Interviewer: The target is the Obg domain of the GTP-binding protein 10 homolog from Drosophila pseudoobscura pseudoobscura.

Its sequence is: PSFLDTLRLAVRGGHGGNGLPKYGGVGGQGGCVYFVAKEGLTLRKMAQGLKDRRVAASSGEDSSKVSIFGKRGVDTRIEVPVGVQVYDEQQKLLADLNENDAKCIVAGGGTGGCTGNNFLGRPGENRIVNLDLKLI

The starting minibinder is: SNLSPEEEREAKRIRAQELARKLAEVLTDSDYEVKKEIEGDRIILRIRPSPKFPPVSNVLKNIVEAYSGAIRSLDFRVTYDEKEGILRAQLQ

Predicted complex (target, then binder):
Amino acid sequence: PSFLDTLRLAVRGGHGGNGLPKYGGVGGQGGCVYFVAKEGLTLRKMAQGLKDRRVAASSGEDSSKVSIFGKRGVDTRIEVPVGVQVYDEQQKLLADLNENDAKCIVAGGGTGGCTGNNFLGRPGENRIVNLDLKLI
Amino acid sequence: SNLSPEEEREAKRIRAQELARKLAEVLTDSDYEVKKEIEGDRIILRIRPSPKFPPVSNVLKNIVEAYSGAIRSLDFRVTYDEKEGILRAQLQ
């Protein structure tokens, strides 16, 4: 029988940009971290492509006088093996990616600042996930 | 302001429409399906997750809350039916 391969990874969505009260400006949404399933990939090969097992998406830009809508942060898309199960640190199953090109957001970007939240951008989600791949 | 009341109302309409279009763009970039009905003083967005996209995050709720607040500041009445995924905004 084969053993499960596992990989532990820290994922963090980008911070939302601040809004601008004077003009009702809206800060950009932080980027999201996605997992995208790819055939032929292994957790070992995936891990070799990850320098330090920490993945982040970029922050959204603040609203400004010349850019009232702050630019959205850039998403980070990480290829994972087809057949991977993604668990949070409490071992709750978050996603089961069984098909090529199946995807999920594992860390959402933070909301940009606007009137609705006192113009303060919010941090992105920050979590530890465990990827389990069954090889049988 | 040098703007007449009618000109101020038009500016609010245009700005709210820009915010709604931007909201739809941000949601689409996060793999939500969005249908837009934006005419004059009325804005409707119908939002649902992509079938390939399991719900792992509160991205939708947070984005909608922020943009709804911005649109309300332009004297729109804004409601969001979370169950049906429908955001409605109407200039007062």

All structures and outcomes here are a model's predictions, unverified by experiment.

The first mutant is Lys22→Thr, in the binder's first helix. The starting design has no reliable pose, so the lysine's contacts are unknown. Is affinity expected to increase?

Designer: No, a decrease is expected. The mutant cannot be placed reliably either, so contacts offer no explanation. The starting design stays.

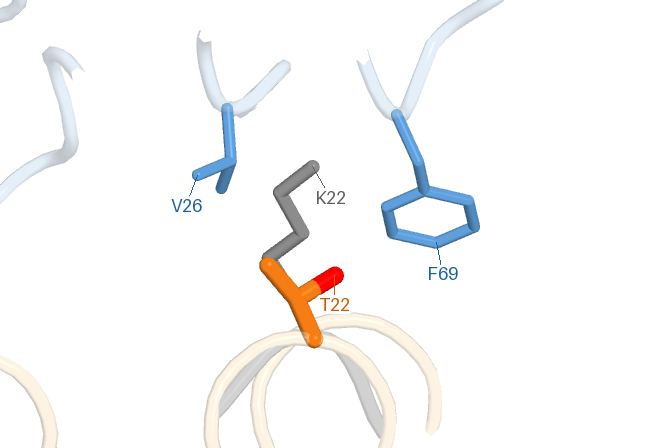
Lys22→Thr near target Val26 and Phe69, with the old binder overlaid on the new pose; the old side chain is gray, the new one orange and target residues blue. Here and below, any dashes link polar atoms that lie close in one sampled model; some don't hold up in repeat predictions, and the text doesn't count them.

Interviewer: What's the verdict on Ile63→Leu, in the second helix, where the old contacts are also unknown?

Designer: Very favorable: much stronger predicted binding, making this the best design so far. The binder now has a credible pose, with Leu63 against target Gln29. Leucine branches farther from the backbone and favors helices, so it probably fits this spot better.

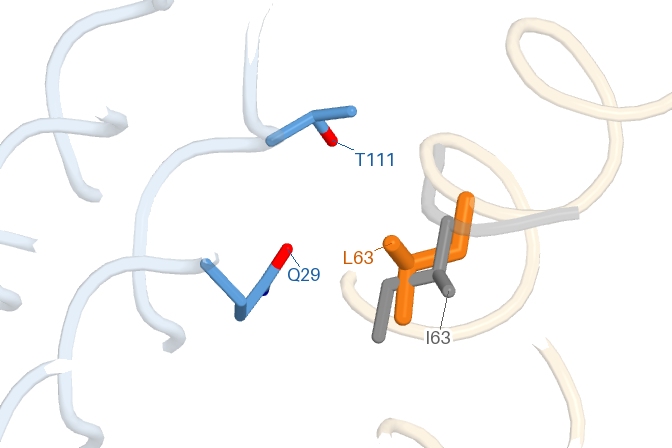
Ile63→Leu beside target Gln29 and Thr111.

Interviewer: Binder Asp29 rests on target Arg72, and binder Phe53, in a loop, grazes target Lys103. Tighter or looser after Asp29→Ala + Phe53→Tyr?

Designer: Neither, really, in the prediction, and the pair is not kept. Ala29 retains target Arg72 and makes a backbone hydrogen bond to Tyr34, while Tyr53 meets target Ala102 and Lys103. Losses elsewhere, including binder Leu63's contact with target Gln29, may offset this.

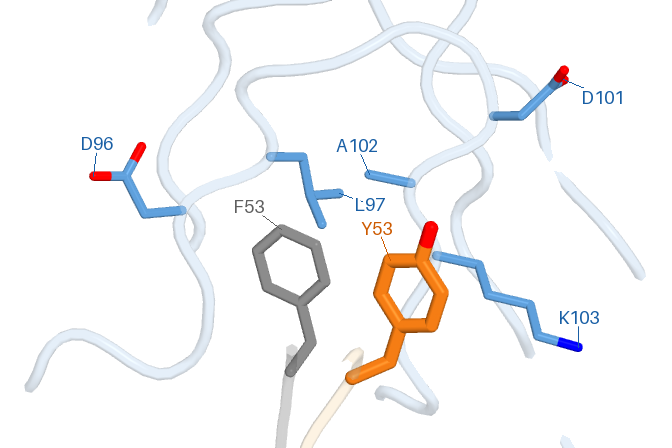
Phe53→Tyr near target Ala102 and Lys103.

Interviewer: Binder Lys22 lies against target Phe69, and Asn62, in the binder's second helix, brushes target Thr111. Should Lys22→Asn + Asn62→Asp raise affinity?

Designer: Yes, an increase is expected, and both carry forward. Their own contacts are unchanged, but binder Ser30 gains a hydrogen bond to target Gln29, and binder Phe53 reaches target Ala95 and Asp96. The binder may sit better overall, though neither replacement can be credited alone.

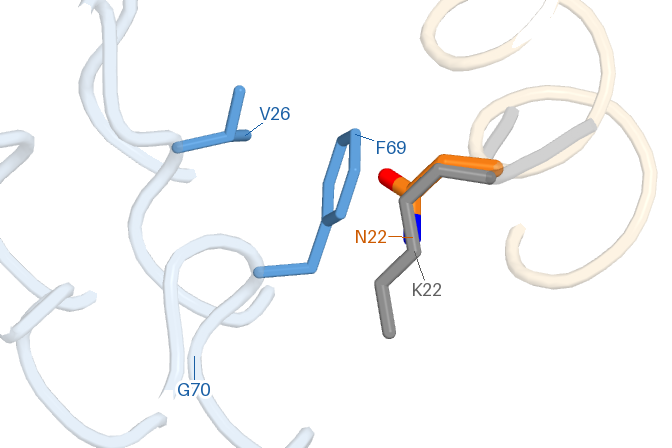
Lys22→Asn near target Val26, Phe69 and Gly70.

Interviewer: Val26, in the binder's first helix, touches target Gln29. What's the verdict on Val26→Trp?

Designer: Unfavorable: much weaker predicted binding, with no dependable pose. The large indole probably cannot fit where valine sits.

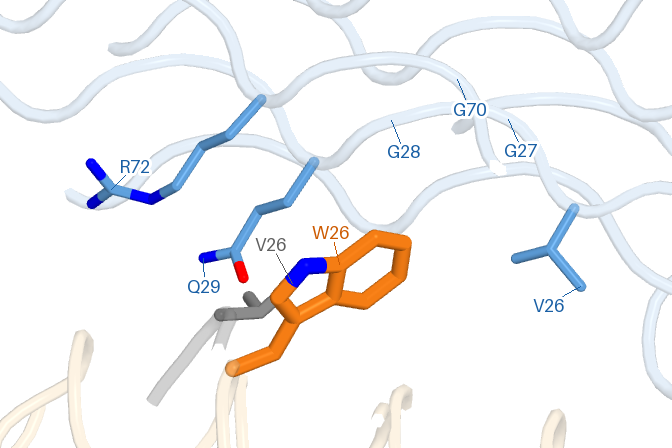
Val26→Trp near target Gly28, Gln29 and Arg72.

Interviewer: Ala66, in the binder's second helix, contacts target Asn117. Tighter or looser with Ala66→Tyr?

Designer: Far looser, the model predicts, and the pose becomes uncertain. In this design, a ring may crowd the target's glycine-rich loop.

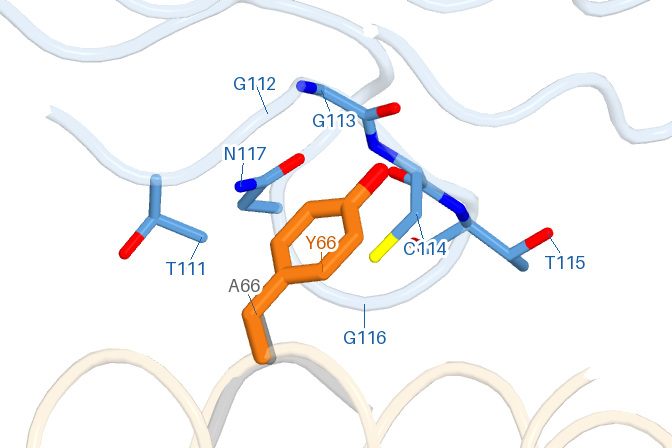
Ala66→Tyr overlaid on the earlier pose, near target Thr111 through Asn117.

Interviewer: Ser30, in the binder's first helix, hydrogen-bonds to target Gln29. Is Ser30→Trp expected to increase affinity?

Designer: No, a large decrease is expected. Tryptophan lies against target Gln29 and Cys32 without that hydrogen bond, and binder Phe53 changes partners. A small polar side chain seems to suit this site better.

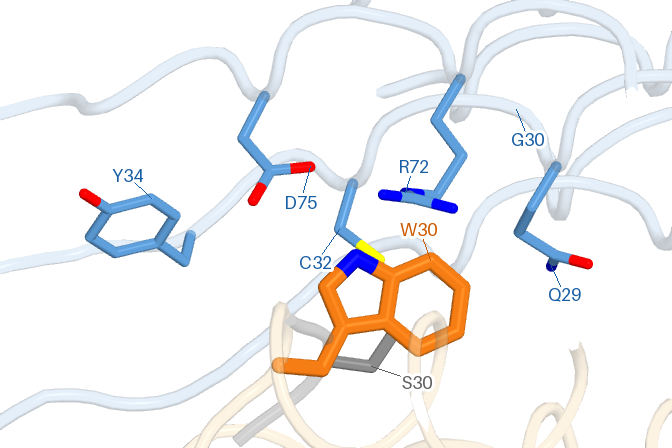
Ser30→Trp near target Gln29, Cys32 and Arg72.

Interviewer: Binder loop residue Val56 contacts target Leu94 and Val106, and its backbone hydrogen-bonds to Arg127. Tyr80, in the binder's third strand, has no lasting target contact. Your verdict on Val56→Ile + Tyr80→Phe?

Designer: Unfavorable: much weaker modelled binding. Ile56 touches target Ile105 and Val106 but loses Leu94 and the Arg127 bond. The extra bulk may displace the loop, although Phe80 could also contribute.

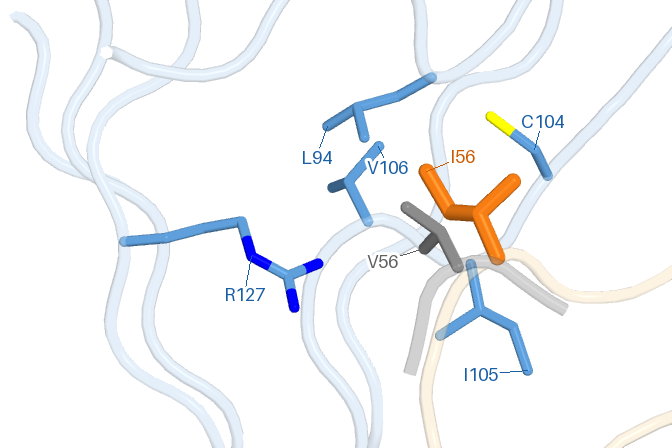
Val56→Ile near target Leu94, Ile105, Val106 and Arg127.

Interviewer: Binder Phe53 currently sits on target Ala95 and Asp96. Tighter or looser with Phe53→Tyr alone?

Designer: Neither, by prediction, so phenylalanine stays. Tyrosine moves to target Lys103, while binder Asp31 trades its salt bridge with that lysine for a hydrogen bond to target Tyr34. The exchanges plausibly cancel.

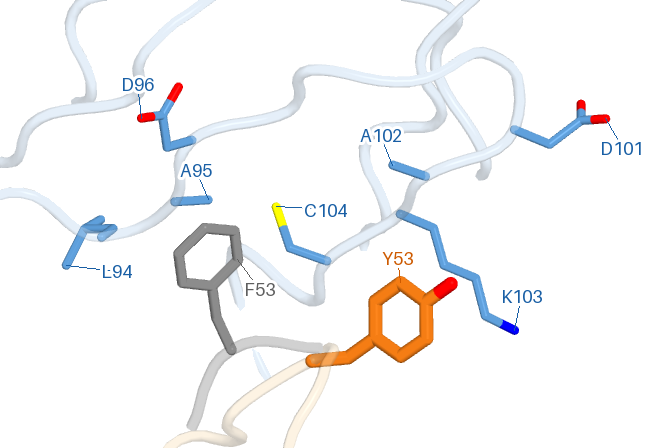
Phe53→Tyr near target Ala95, Asp96 and Lys103.

Interviewer: Ser73, in the binder's second helix, just reaches target Thr115. Should Ser73→Thr improve affinity?

Designer: No, a decrease is expected. Threonine's contact is equally faint, which explains little, though binder Phe53 shifts and binder Val56 loses target Val106. Threonine's lower helix preference may matter.

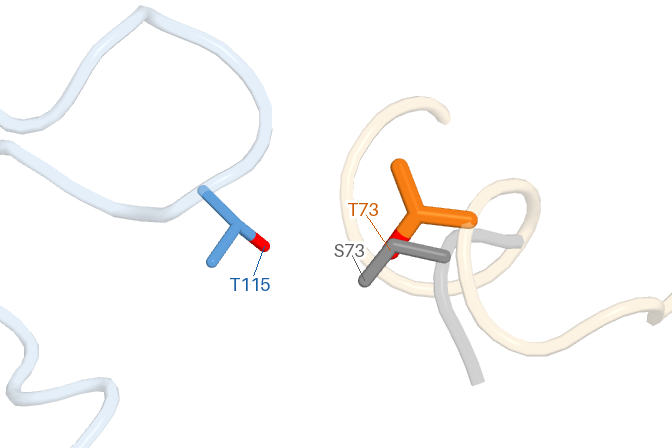
Ser73→Thr beside target Thr115.

Interviewer: On the same helix, Ala70 skims target Cys114, Thr115 and Gly116. What's the verdict on Ala70→Met?

Designer: Unfavorable: far weaker computed binding, and no trustworthy pose. The helix probably passes too close to this loop to accommodate a long side chain easily.

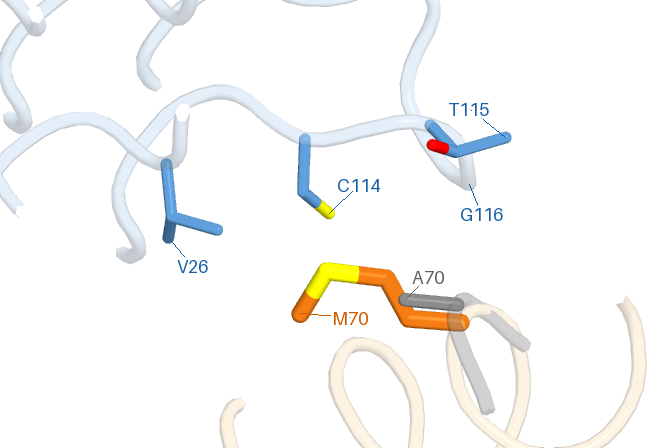
Ala70→Met near target Val26, Cys114, Thr115 and Gly116.

Interviewer: Binder loop residue Pro54 makes no consistent target contact. Tighter or looser after Pro54→Thr?

Designer: Much tighter in the prediction, and this becomes the best design so far. Thr54 contacts target Ala95 and forms a backbone-to-backbone hydrogen bond with target Lys103. Proline lacks an amide hydrogen and restricts the backbone, so replacing it likely lets the loop pair with the target's strand. Binder Lys52 also reaches target Glu99.

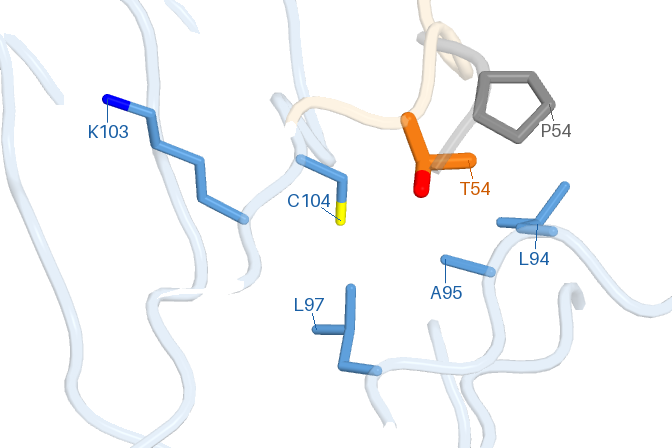
Pro54→Thr near target Ala95 and Lys103, with the old binder overlaid on the new pose.

Interviewer: In that binder loop, Ser57 leans on target Ile105. Is Ser57→Arg expected to increase affinity?

Designer: No, a steep decrease is expected. Arginine finds no stable partner, binder Val56 leaves target Leu94 and Cys104, and binder Asn58 loses its backbone hydrogen bond to target Glu125. The long, charged side chain seems to unsettle its neighbors.

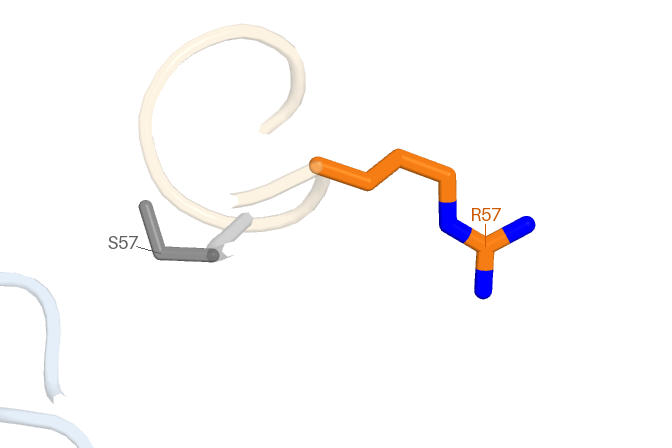
Ser57→Arg, with the old binder overlaid on the new pose and no target residue close enough to draw.

Interviewer: Binder loop residue Asp31 lies against target Tyr34 and Lys103, with a hydrogen bond to the first and a salt bridge to the second. Binder Ser57 touches target Ile105. Your verdict on Asp31→Glu + Ser57→Arg?

Designer: Unfavorable: much weaker predicted binding. Glu31 forms salt bridges with target Arg77 and Lys103 but drops the Tyr34 hydrogen bond. Arg57 again has no steady partner, and binder Asn58 loses its bonds to target Glu125. Given its effect alone, arginine is the likely cause.

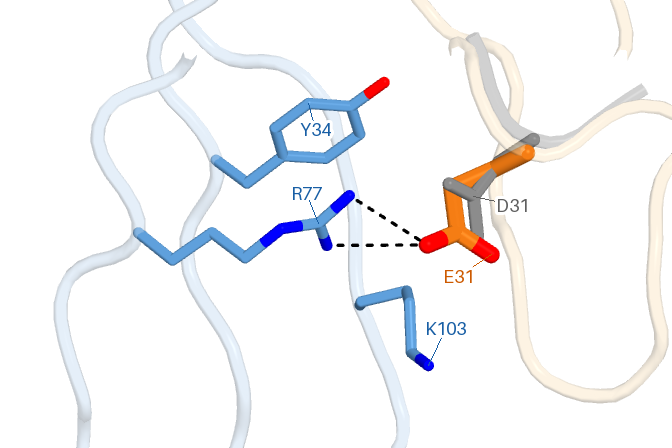
Asp31→Glu near target Tyr34, Arg77 and Lys103.

Interviewer: Binder Ala66 and Ala70 both lightly touch the target loop around Cys114 and Gly116. Tighter or looser with Ala66→Tyr + Ala70→Phe?

Designer: Looser, the model predicts. Tyr66 contacts target Thr111 and hydrogen-bonds to Arg122, and Phe70 meets target Val26 and Cys114. So rings can fit here, but binder Leu63 loses target Thr111, suggesting that they nudge the helix out of place.

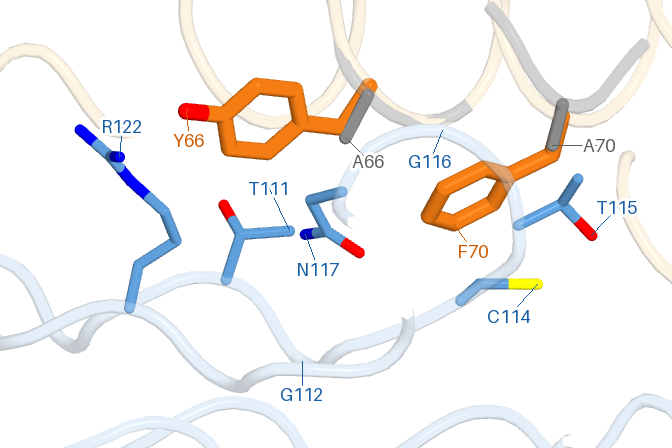
Ala66→Tyr + Ala70→Phe near target Thr111, Cys114 and Arg122.

Interviewer: Binder Asp29 touches target Arg72 and hydrogen-bonds to it through the backbone, while binder Thr54 engages target Ala95 and Lys103. Should Asp29→Ala + Thr54→Val raise affinity?

Designer: No, little change is expected, and neither is kept. Ala29 still touches target Arg72, but its backbone bond switches to Tyr34. Val54 keeps threonine's contacts and adds target Leu97. This suggests that backbone pairing matters more than threonine's hydroxyl.

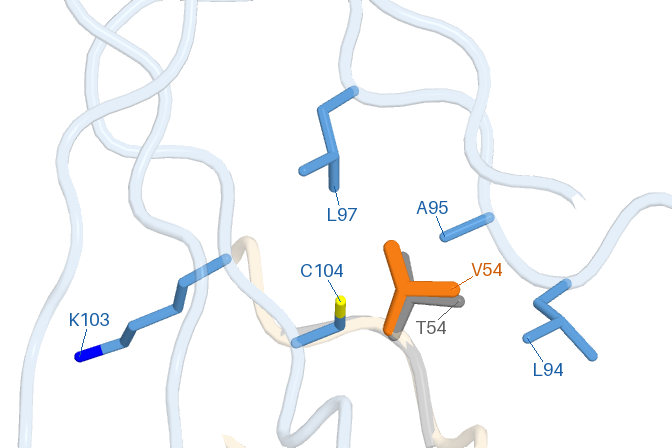
Thr54→Val near target Ala95, Leu97 and Lys103.

Interviewer: Leu19, in the binder's first helix, grazes target Val26. What's the verdict on Leu19→Glu?

Designer: Indifferent: no real predicted change, so leucine stays. Glutamate only brushes target Thr115. Binder Arg15 and Asn22 lose contacts while binder Ala70 settles against that threonine. Position 19 appears peripheral.

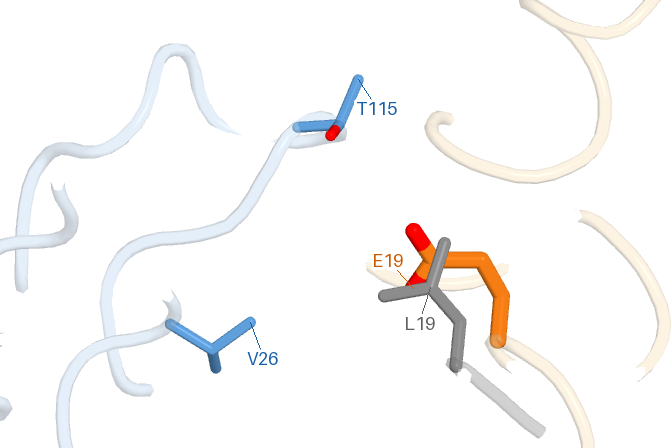
Leu19→Glu near target Val26 and Thr115.

Interviewer: Binder Phe53 now lies along target Lys103, Cys104 and Ile105. Tighter or looser after Phe53→Tyr in this setting?

Designer: Looser, by prediction. The ring keeps those partners, but hydrogen bonds from binder Ser30 to target Arg72 and from binder Asp31 to target Tyr34 disappear. With the loop paired to the strand, a previously tolerated hydroxyl may disturb nearby polar contacts.

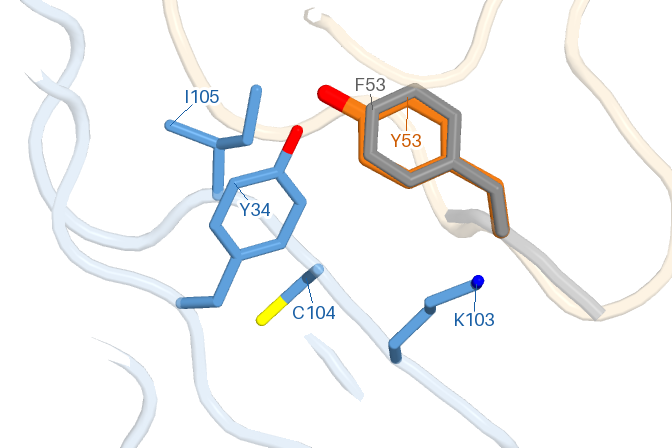
Phe53→Tyr near target Tyr34, Lys103, Cys104 and Ile105.

Interviewer: Binder Val56 nestles against target Leu94 and Cys104. Is Val56→Glu expected to increase affinity?

Designer: No, a decrease is expected. Glutamate keeps target Leu94 and forms a salt bridge with Lys92, but loses Cys104. The bridge probably does not repay the cost of putting a charge against a hydrophobic patch.

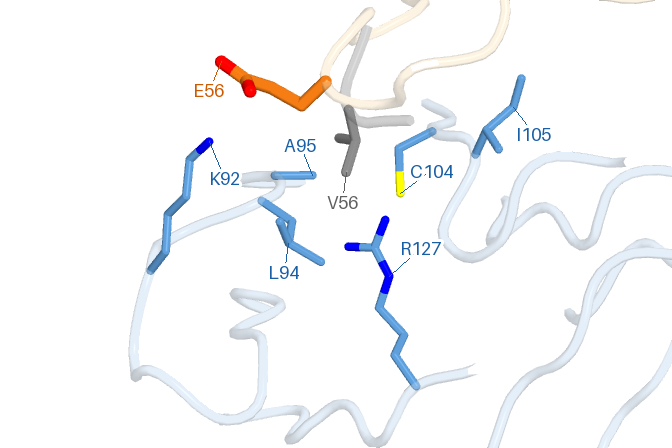
Val56→Glu near target Lys92, Leu94 and Cys104.

Interviewer: Which design comes out best overall?

Designer: The one carrying Lys22→Asn + Pro54→Thr + Asn62→Asp + Ile63→Leu. It has a confidently modelled interface and is predicted to bind far better than the start.

Its sequence is: SNLSPEEEREAKRIRAQELARNLAEVLTDSDYEVKKEIEGDRIILRIRPSPKFTPVSNVLKDLVEAYSGAIRSLDFRVTYDEKEGILRAQLQ

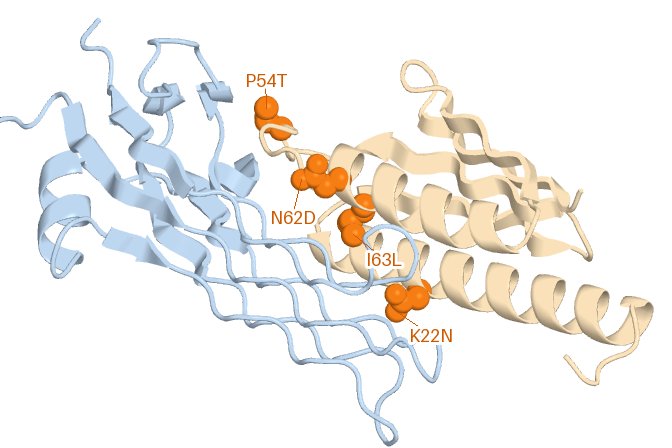
The whole final complex, with the target pale blue, the binder pale orange and side chains that differ from the start as orange spheres.

Interviewer: What does this target want from a binder?

Designer: The predictions favor a binder loop whose backbone pairs with target Lys103 through positions 52 and 54, with threonine, or probably valine, at 54. Binder Phe53, Val56 and a small Ser57 cover the target strands around Leu94, Cys104 and Ile105, while binder Asn58 hydrogen-bonds to target Glu125.

On the helices, they favor leucine at 63 against target Thr111, compact valine at 26 and hydrogen-bonding serine at 30 beside target Gln29, alanines at 66 and 70, and Asn22 with Asp62 as a pair. The binder's acidic Asp31 links target Tyr34 and Lys103.

They disfavor proline at 54, arginine at 57, glutamate at 56, threonine at 73 and, less certainly, at 22, and tyrosine at 53 once the loop is paired. Bulky side chains at 26, 30, 66 and 70 weaken predicted binding, even when they add contacts.